# Variants of a nanobody designed against a helix-turn-helix protein

Target, a helix-turn-helix protein from Hyphomicrobiales, or possibly one domain of it: MSKLTAFAKFRPSSGMTLDAVAEIFNVDRKTILRWETGETPLPLKRMGEFERVTGFPPHELRPDLASIFGPPTSRPSKLEKTA

Starting nanobody: EVQLLESGGGEVQPGGSLRLSCAASGFTISDYYMSWYRQAPGKQREWVSTILPYGITAYAESVKGRFTISRDNAKNTLYLQMSSLRAEDTAVYYCAASPPGKPGPEGGGGRYASYWGQGTLVTVKP

Modelled complex:
Amino acid sequence: MSKLTAFAKFRPSSGMTLDAVAEIFNVDRKTILRWETGETPLPLKRMGEFERVTGFPPHELRPDLASIFGPPTSRPSKLEKTA
Amino acid sequence: EVQLLESGGGEVQPGGSLRLSCAASGFTISDYYMSWYRQAPGKQREWVSTILPYGITAYAESVKGRFTISRDNAKNTLYLQMSSLRAEDTAVYYCAASPPGKPGPEGGGGRYASYWGQGTLVTVKP
């Protein structure tokens, strides 16, 4: 299974440069790249910030924990995915 | 249905100021990545600025300190305040909206938005 998360979509869909995204999260460019590739998982301590900045729900930001966040038959992020 | 209607373009002298407006309907602008792009004659469309749902803003290096993106959520309207304008700012300016989680139809090409306005022309005299 790919370690890619929805975070990989944030920078392309927002149009922002890597430097602009790094400034938003106050991290190095390398940290943004590691988050985008899945080399480093998004830190749970900052999950609220990731959701507020990107608009992605937690189960898309940490898919390794998706079974914990997901509903029994459908996902609670229907609003976020159809918008 | 979704509409983005730009206005405020025109002709200005170097060093002048303009404010562009983008009235949105069919969606709530504070839920979207709202952006300005521009395209000069013979050039590719380039990203200018984005305002994120919680109000975080970002700018292309070429416009930092001269342009300010903002929005009025009550009027569902996006703005771009342009100051210290230069001839190189001459372009058609486009308002764009992207729902979070959806890359634009031309991924990687600087066109990431799902919805686009018609554009408004800004001409800065040489």

The site combined target helices with the loops Gly15–Thr17 and Gly55–Pro57. Binder Tyr33, in CDR1, lay against target Phe10, Ser13, Ser14 and Thr54, while CDR2 reached Met16, Ile24 and Arg52. From the framework, Trp47 covered target Gly15–Thr17 and Ala20, and Lys64 formed a salt bridge with target Glu23.

All structures and outcomes here were computed, and none was measured. Each variant mutated the parent sequence, meaning the best binder so far. Numbering is sequential along each chain and follows no antibody scheme.

## p.Tyr54Arg/p.Pro103Gly/p.Glu106Leu

Once these mutations were introduced, the predicted interaction weakened. Binder Tyr54 had rested against target Arg52, Pro103 had grazed target Lys9, and Glu106 had lacked a lasting partner. The variant could not be placed reliably, so repulsion between arginines and a floppier CDR3 were only possible explanations.

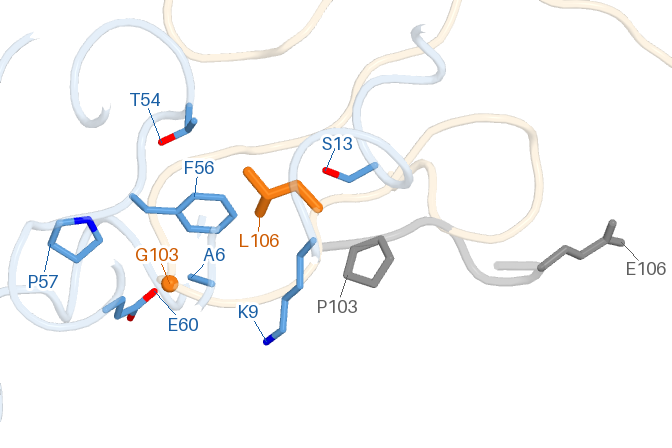
Mutations p.Glu106Leu/p.Pro103Gly are overlaid on the parent pose near target Lys9 and Phe56, with old side chains gray, new ones orange and target residues blue. In every panel, a dashed line is a polar contact in that particular model; the discussion ignores those that don't recur across predictions.

## p.Tyr33Asn/p.Leu52Trp/p.Gly101Glu

With these mutations present, the binder's modelled hold loosened greatly, and no dependable pose emerged. Binder Tyr33 had combined ring packing with a hydrogen bond to the target Thr54 backbone, Leu52 had met target Phe10, and Gly101 had brushed target Phe56. Asparagine may have left a gap, or either larger replacement may have crowded the interface.

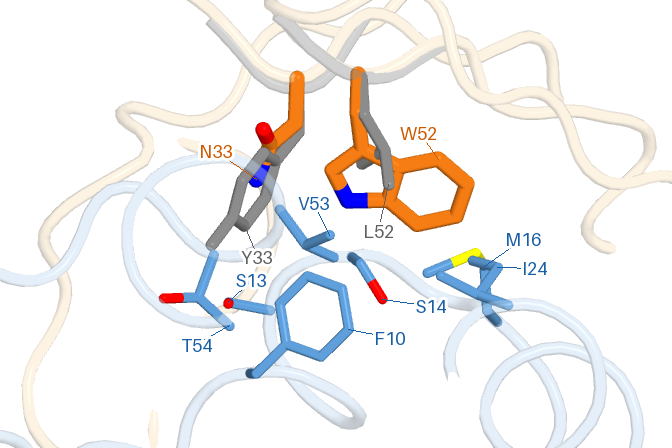
Mutations p.Tyr33Asn/p.Leu52Trp are overlaid on the parent pose beside target Phe10, Ser14 and Thr54.

## p.Pro53Ala/p.Ile56Val/p.Gly101Asp

Predicted binding strength was higher than for the parent sequence, which this variant replaced. Binder residue 56 traded target Ile24 for Val53, Asp101 skimmed target Lys9 and Phe56, and residue 53 remained unengaged. As the pose shifted, binder Ser35 gained a hydrogen bond to the target Ser14 backbone, while Ser98 and Pro103 settled against target Ser13 and Lys9, respectively. That repositioning plausibly helped, although no single mutation could be credited.

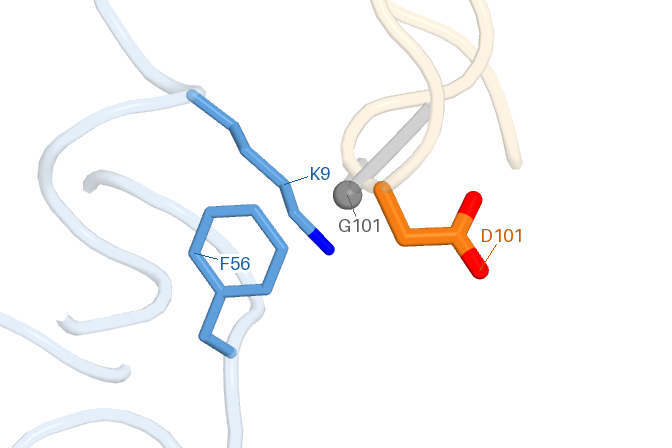
Mutation p.Gly101Asp is shown with target Lys9 and Phe56.

## p.Ala53Val/p.Gly108Leu

Once this pair was introduced, the computed interaction strengthened, and both mutations were carried forward. Binder Val53, in CDR2, just reached target Thr54 and Gly55, whereas Leu108, in CDR3, lost glycine's faint contact with target Pro12. Valine's extra carbons may have filled space at the rim, but such light contacts explained little.

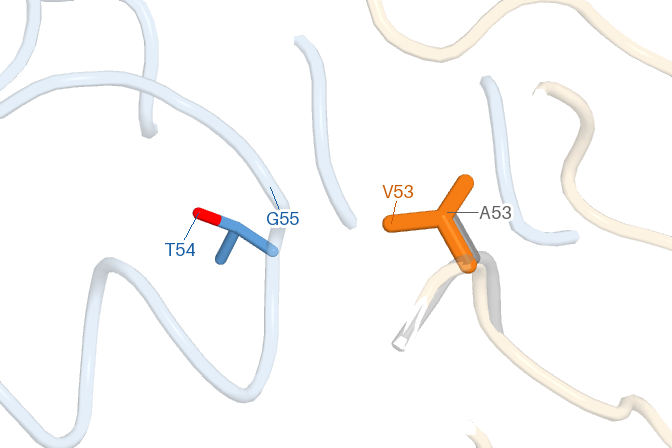
Mutation p.Ala53Val is shown with target Thr54 and Gly55.

## p.Tyr54Arg/p.Leu108Pro

With this pair present, the predicted hold loosened. Binder Tyr54 had lain against target Arg52 and Gly55; arginine kept the former contact, lost the latter and formed a salt bridge with target Glu51. Neither residue at binder position 108 engaged the target. Exposed salt bridges often contribute little, and this one may not have made up for the lost ring or for proline's constraint on CDR3.

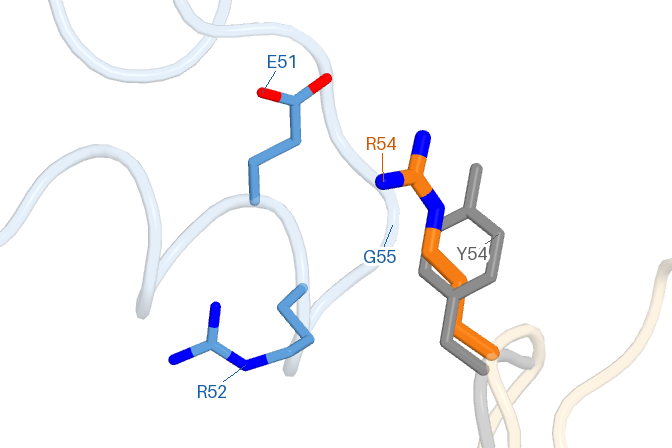
Mutation p.Tyr54Arg is shown with target Glu51, Arg52 and Gly55.

## p.Tyr54Arg/p.Pro103Gly/p.Ala113Phe

Modelled binding strength was far lower than for the parent sequence. Binder Arg54 retained only target Arg52, and Gly103 gave up proline's packing against target Lys9, Pro12 and Ser13. Binder residue 113 stayed out of contact, while Asp101 moved onto target Phe56. Losing both the tyrosine and proline rings probably cost more packing than was recovered.

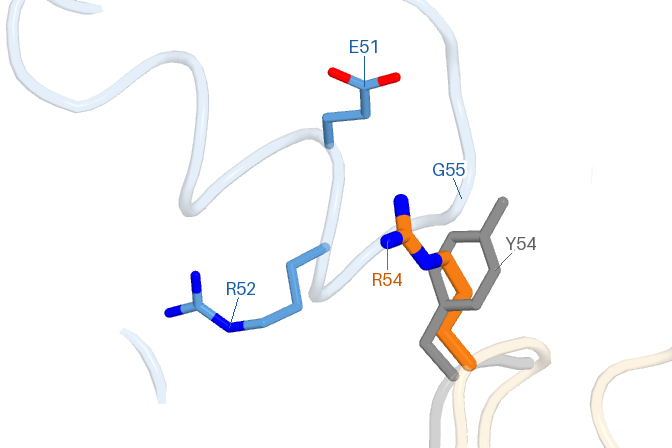
Mutation p.Tyr54Arg appears beside target Glu51, Arg52 and Gly55.

## p.Tyr33Trp/p.Tyr54Phe/p.Ala58Gln

Once these mutations were made, the predicted interaction weakened sharply, leaving the pose uncertain. Tryptophan was bulkier than binder Tyr33 and lacked its hydroxyl, the likely donor to target Thr54. Phenylalanine preserved the ring that had met target Arg52 and Gly55, while glutamine added polar bulk where Ala58 had fitted against target Met16. Crowding at position 33 or 58 was a plausible cause.

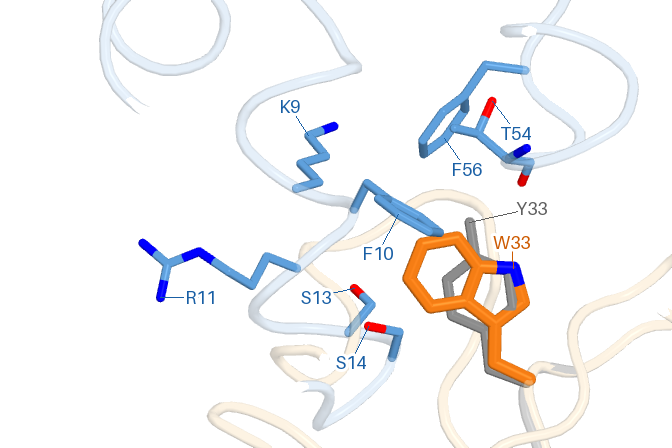
Mutation p.Tyr33Trp is overlaid on the parent pose among target Phe10, Ser13, Ser14 and Thr54.

## p.Val56Ile/p.Pro100Ser/p.Asp101Gly

With these mutations present, the computed hold tightened, and this variant became the parent sequence. The longer binder Ile56 spanned target Ile24 as well as Val53. Ser100 gave up proline's backbone hydrogen bond to target Ser13 and most of its contact with Phe56, and binder Tyr54 left target Gly55.

In exchange, the binder Pro99 backbone bonded to target Ser13, and Gly101 and Lys102 formed backbone-to-backbone hydrogen bonds with target Thr54 and Gly55, respectively. Serine and glycine may have freed CDR3 to lie along the target's main chain, although their effect was not separated from isoleucine's.

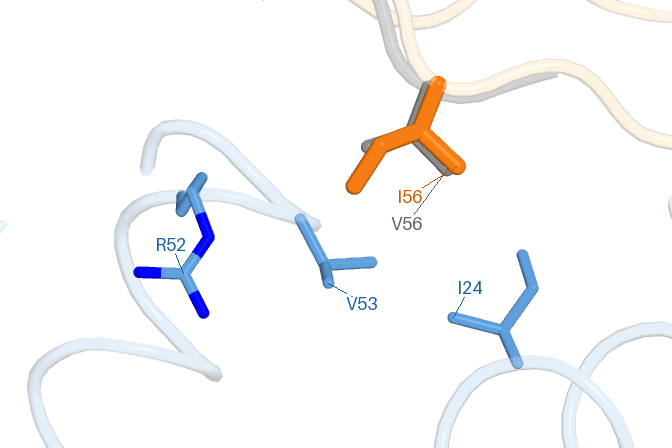
Mutation p.Val56Ile is shown with target Ile24, Arg52 and Val53.

## p.Tyr33Val/p.Leu52Phe/p.Tyr54Glu

Predicted binding strength fell far below that of the parent sequence, with no trustworthy pose. Valine probably could not reproduce binder Tyr33's reach to target Thr54, and phenylalanine may have overfilled Leu52's place against target Phe10 and Val53. Any attraction between binder Glu54 and target Arg52 was apparently insufficient.

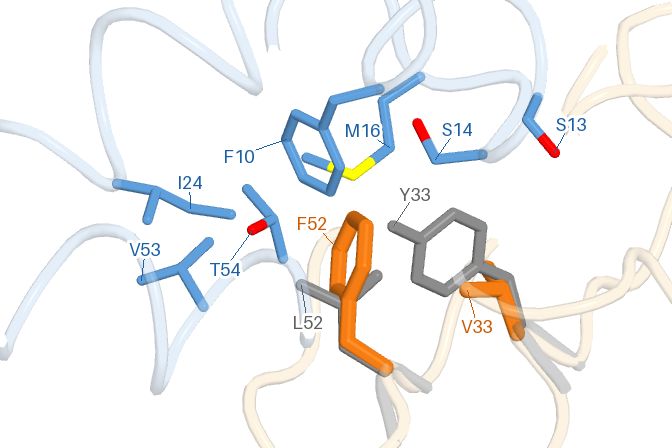
Mutations p.Leu52Phe/p.Tyr33Val are overlaid on the parent pose near target Phe10, Val53 and Thr54.

## p.Tyr54Arg/p.Ser100Pro/p.Glu106Asp

Once these mutations were introduced, the modelled interaction weakened greatly. Locally, little changed: binder residue 54 still met target Arg52, residue 100 still grazed target Thr54 and Phe56, and residue 106 remained free. However, the pose shifted, and although binder Tyr112 gained target Pro12, the backbone hydrogen bonds from Pro99, Gly101 and Lys102 disappeared. Proline may have restricted the loop shape that supported them.

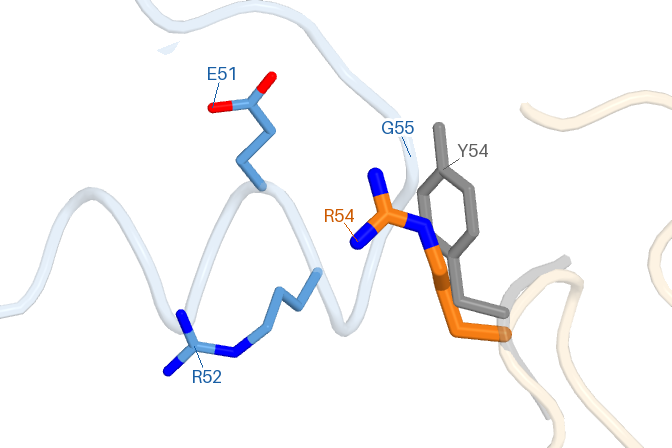
Mutation p.Tyr54Arg is drawn with target Glu51, Arg52 and Gly55.

## p.Ala58Ile/p.Ser100Arg/p.Gly101Val

With these mutations present, the predicted hold became much looser, and the binder had no convincing placement. Isoleucine may have been too large for Ala58's position against target Met16. In CDR3, arginine replaced a marginally engaged serine, while branched valine may have disfavored the conformation in which Gly101 had bonded to target Thr54.

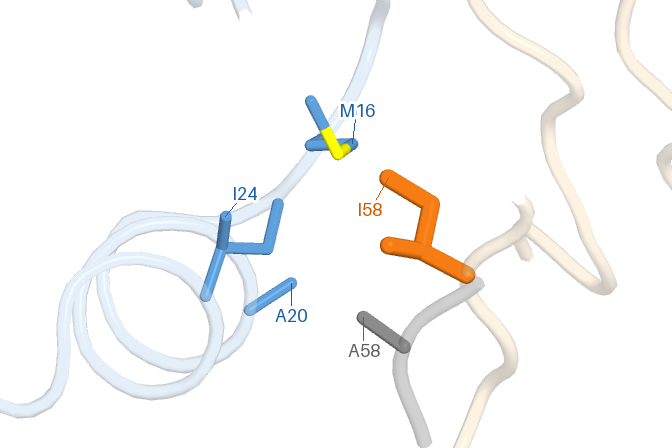
Mutation p.Ala58Ile is shown with target Met16, Ala20 and Ile24.

## p.Tyr33Asn/p.Pro103Asn/p.Tyr112Phe

Computed binding strength was much lower than for the parent sequence. Binder Asn33 merely brushed target Phe10 and Ser14 and made no bond to Thr54. Asn103 lost proline's light contacts, and Phe112, lacking a hydroxyl, lay against target Lys9 and Ser13 without tyrosine's bond to Lys9. CDR2 contacts also rearranged, costing binder Thr50 its bond to target Ser14. Lost ring packing and hydrogen bonding probably both mattered.

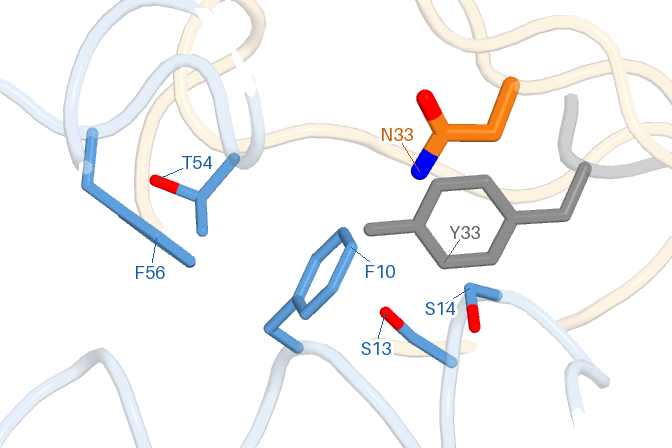
Mutation p.Tyr33Asn is shown with target Phe10, Ser13, Ser14 and Thr54.

## p.Thr50His/p.Tyr54Asp

Once this pair was introduced, the predicted interaction weakened severely, and no reliable pose remained. Binder Thr50 had bonded to the target Ser14 backbone while resting against Met16, a space perhaps too tight for histidine. Aspartate offered target Arg52 an opposite charge but removed the ring that had lain against it.

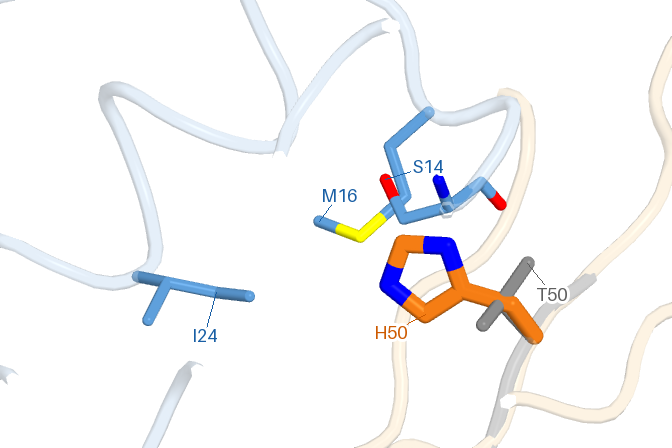
Mutation p.Thr50His is overlaid on the parent pose beside target Ser14, Met16 and Ile24.

## p.Tyr33Asn/p.Leu52Phe/p.Ser98Gln

With these mutations present, the modelled hold loosened sharply, and the binder adopted a different pose. Asn33 bonded to the backbone of target Arg52 and Val53, Phe52 traded target Phe10 for Ile24, and Gln98 lost serine's bond to target Ser13. The new contacts apparently could not replace those around Phe10 and Ser13.

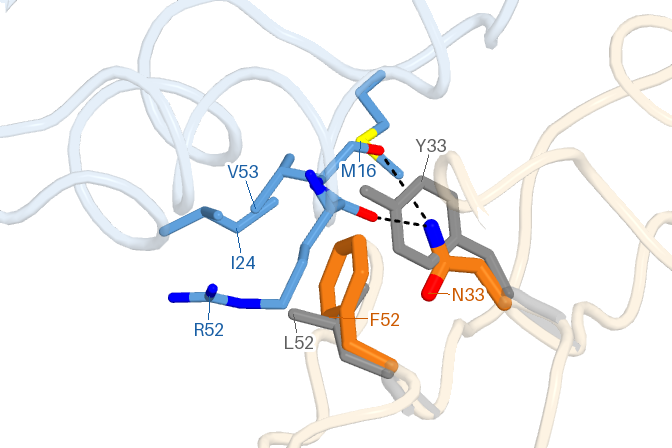
Mutations p.Tyr33Asn/p.Leu52Phe appear near target Ile24, Arg52 and Val53, with the parent overlaid on the new pose.

## p.Ile56Trp/p.Gly101Leu

Predicted binding strength was far lower than for the parent sequence. Binder Trp56 kept target Ile24 but lost Val53. Leu101 gained packing against target Phe56, yet the backbone hydrogen bonds from binder residues 99, 101 and 102 vanished. Added hydrophobic bulk seemed a poor exchange for close main-chain pairing.

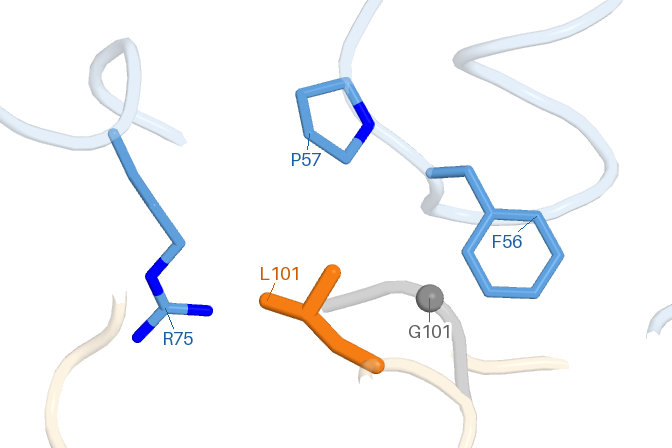
Mutation p.Gly101Leu appears near target Phe56 and Pro57, with the parent overlaid on the new pose.

## p.Tyr33Ser/p.Leu52Phe/p.Tyr54Arg

Once these mutations were made, the computed interaction weakened greatly, and the pose was unresolved. Serine kept a hydroxyl but probably could not span binder Tyr33's distance to target Thr54. Phenylalanine added bulk where leucine had met target Phe10, and arginine put a like charge near target Arg52; either might have contributed.

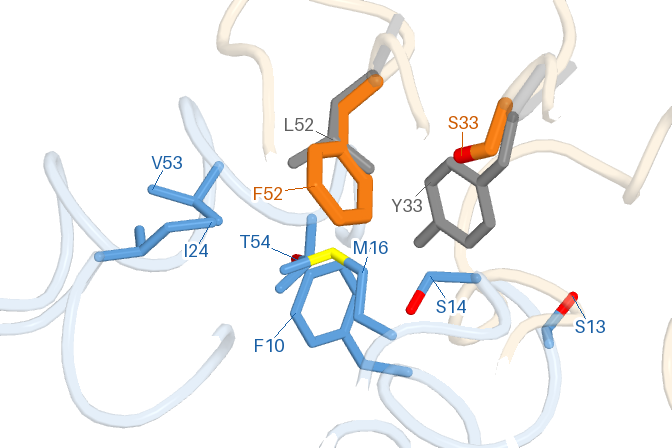
Mutations p.Leu52Phe/p.Tyr33Ser are overlaid on the parent pose near target Phe10, Ser14 and Thr54.

## The best design and the target's preferences

The p.Val56Ile/p.Pro100Ser/p.Asp101Gly variant ranked highest overall: EVQLLESGGGEVQPGGSLRLSCAASGFTISDYYMSWYRQAPGKQREWVSTILVYGITAYAESVKGRFTISRDNAKNTLYLQMSSLRAEDTAVYYCAASPSGKPGPEGLGGRYASYWGQGTLVTVKP

Because positions 56 and 101 had reverted, it differed from the start only by p.Pro53Val/p.Pro100Ser/p.Gly108Leu. Its predicted binding was far better than the start's, and its interface was modelled with confidence.

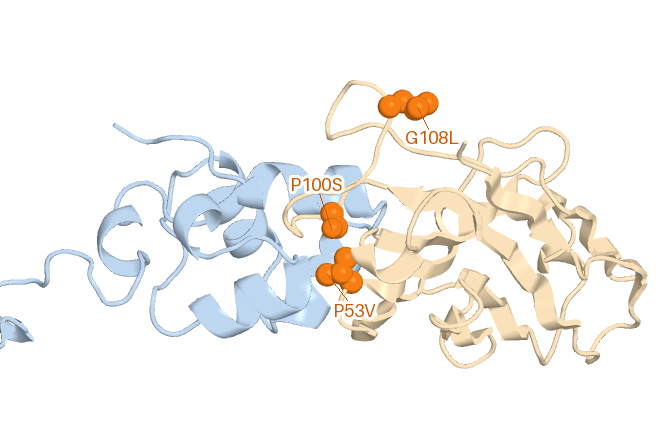
The final complex shows the target in pale blue and the binder in pale orange, with side chains that differ from the start as orange spheres.

The predictions favored binder Tyr33 against target Phe10 and Thr54, flanked by aliphatic Leu52 and Ile56, with small Thr50 and Ala58 against target Met16 and aromatic Tyr54 against target Arg52. In CDR3, they favored Ser100 and Gly101, which accompanied backbone pairing with target Thr54 and Gly55, and hydroxyl-bearing Ser98 and Tyr112 beside target Ser13 and Lys9. Binder Ser35, Trp47 and Lys64 also carried the interface but were never varied.

The predictions disfavored variants that replaced binder Tyr33 or Tyr54, enlarged positions 50, 52 or 58, or stiffened or crowded the paired stretch of CDR3. Since the mutations came in groups, each preference remained an inference, but together they pointed to snug side chains that leave the target's backbone within hydrogen-bonding reach.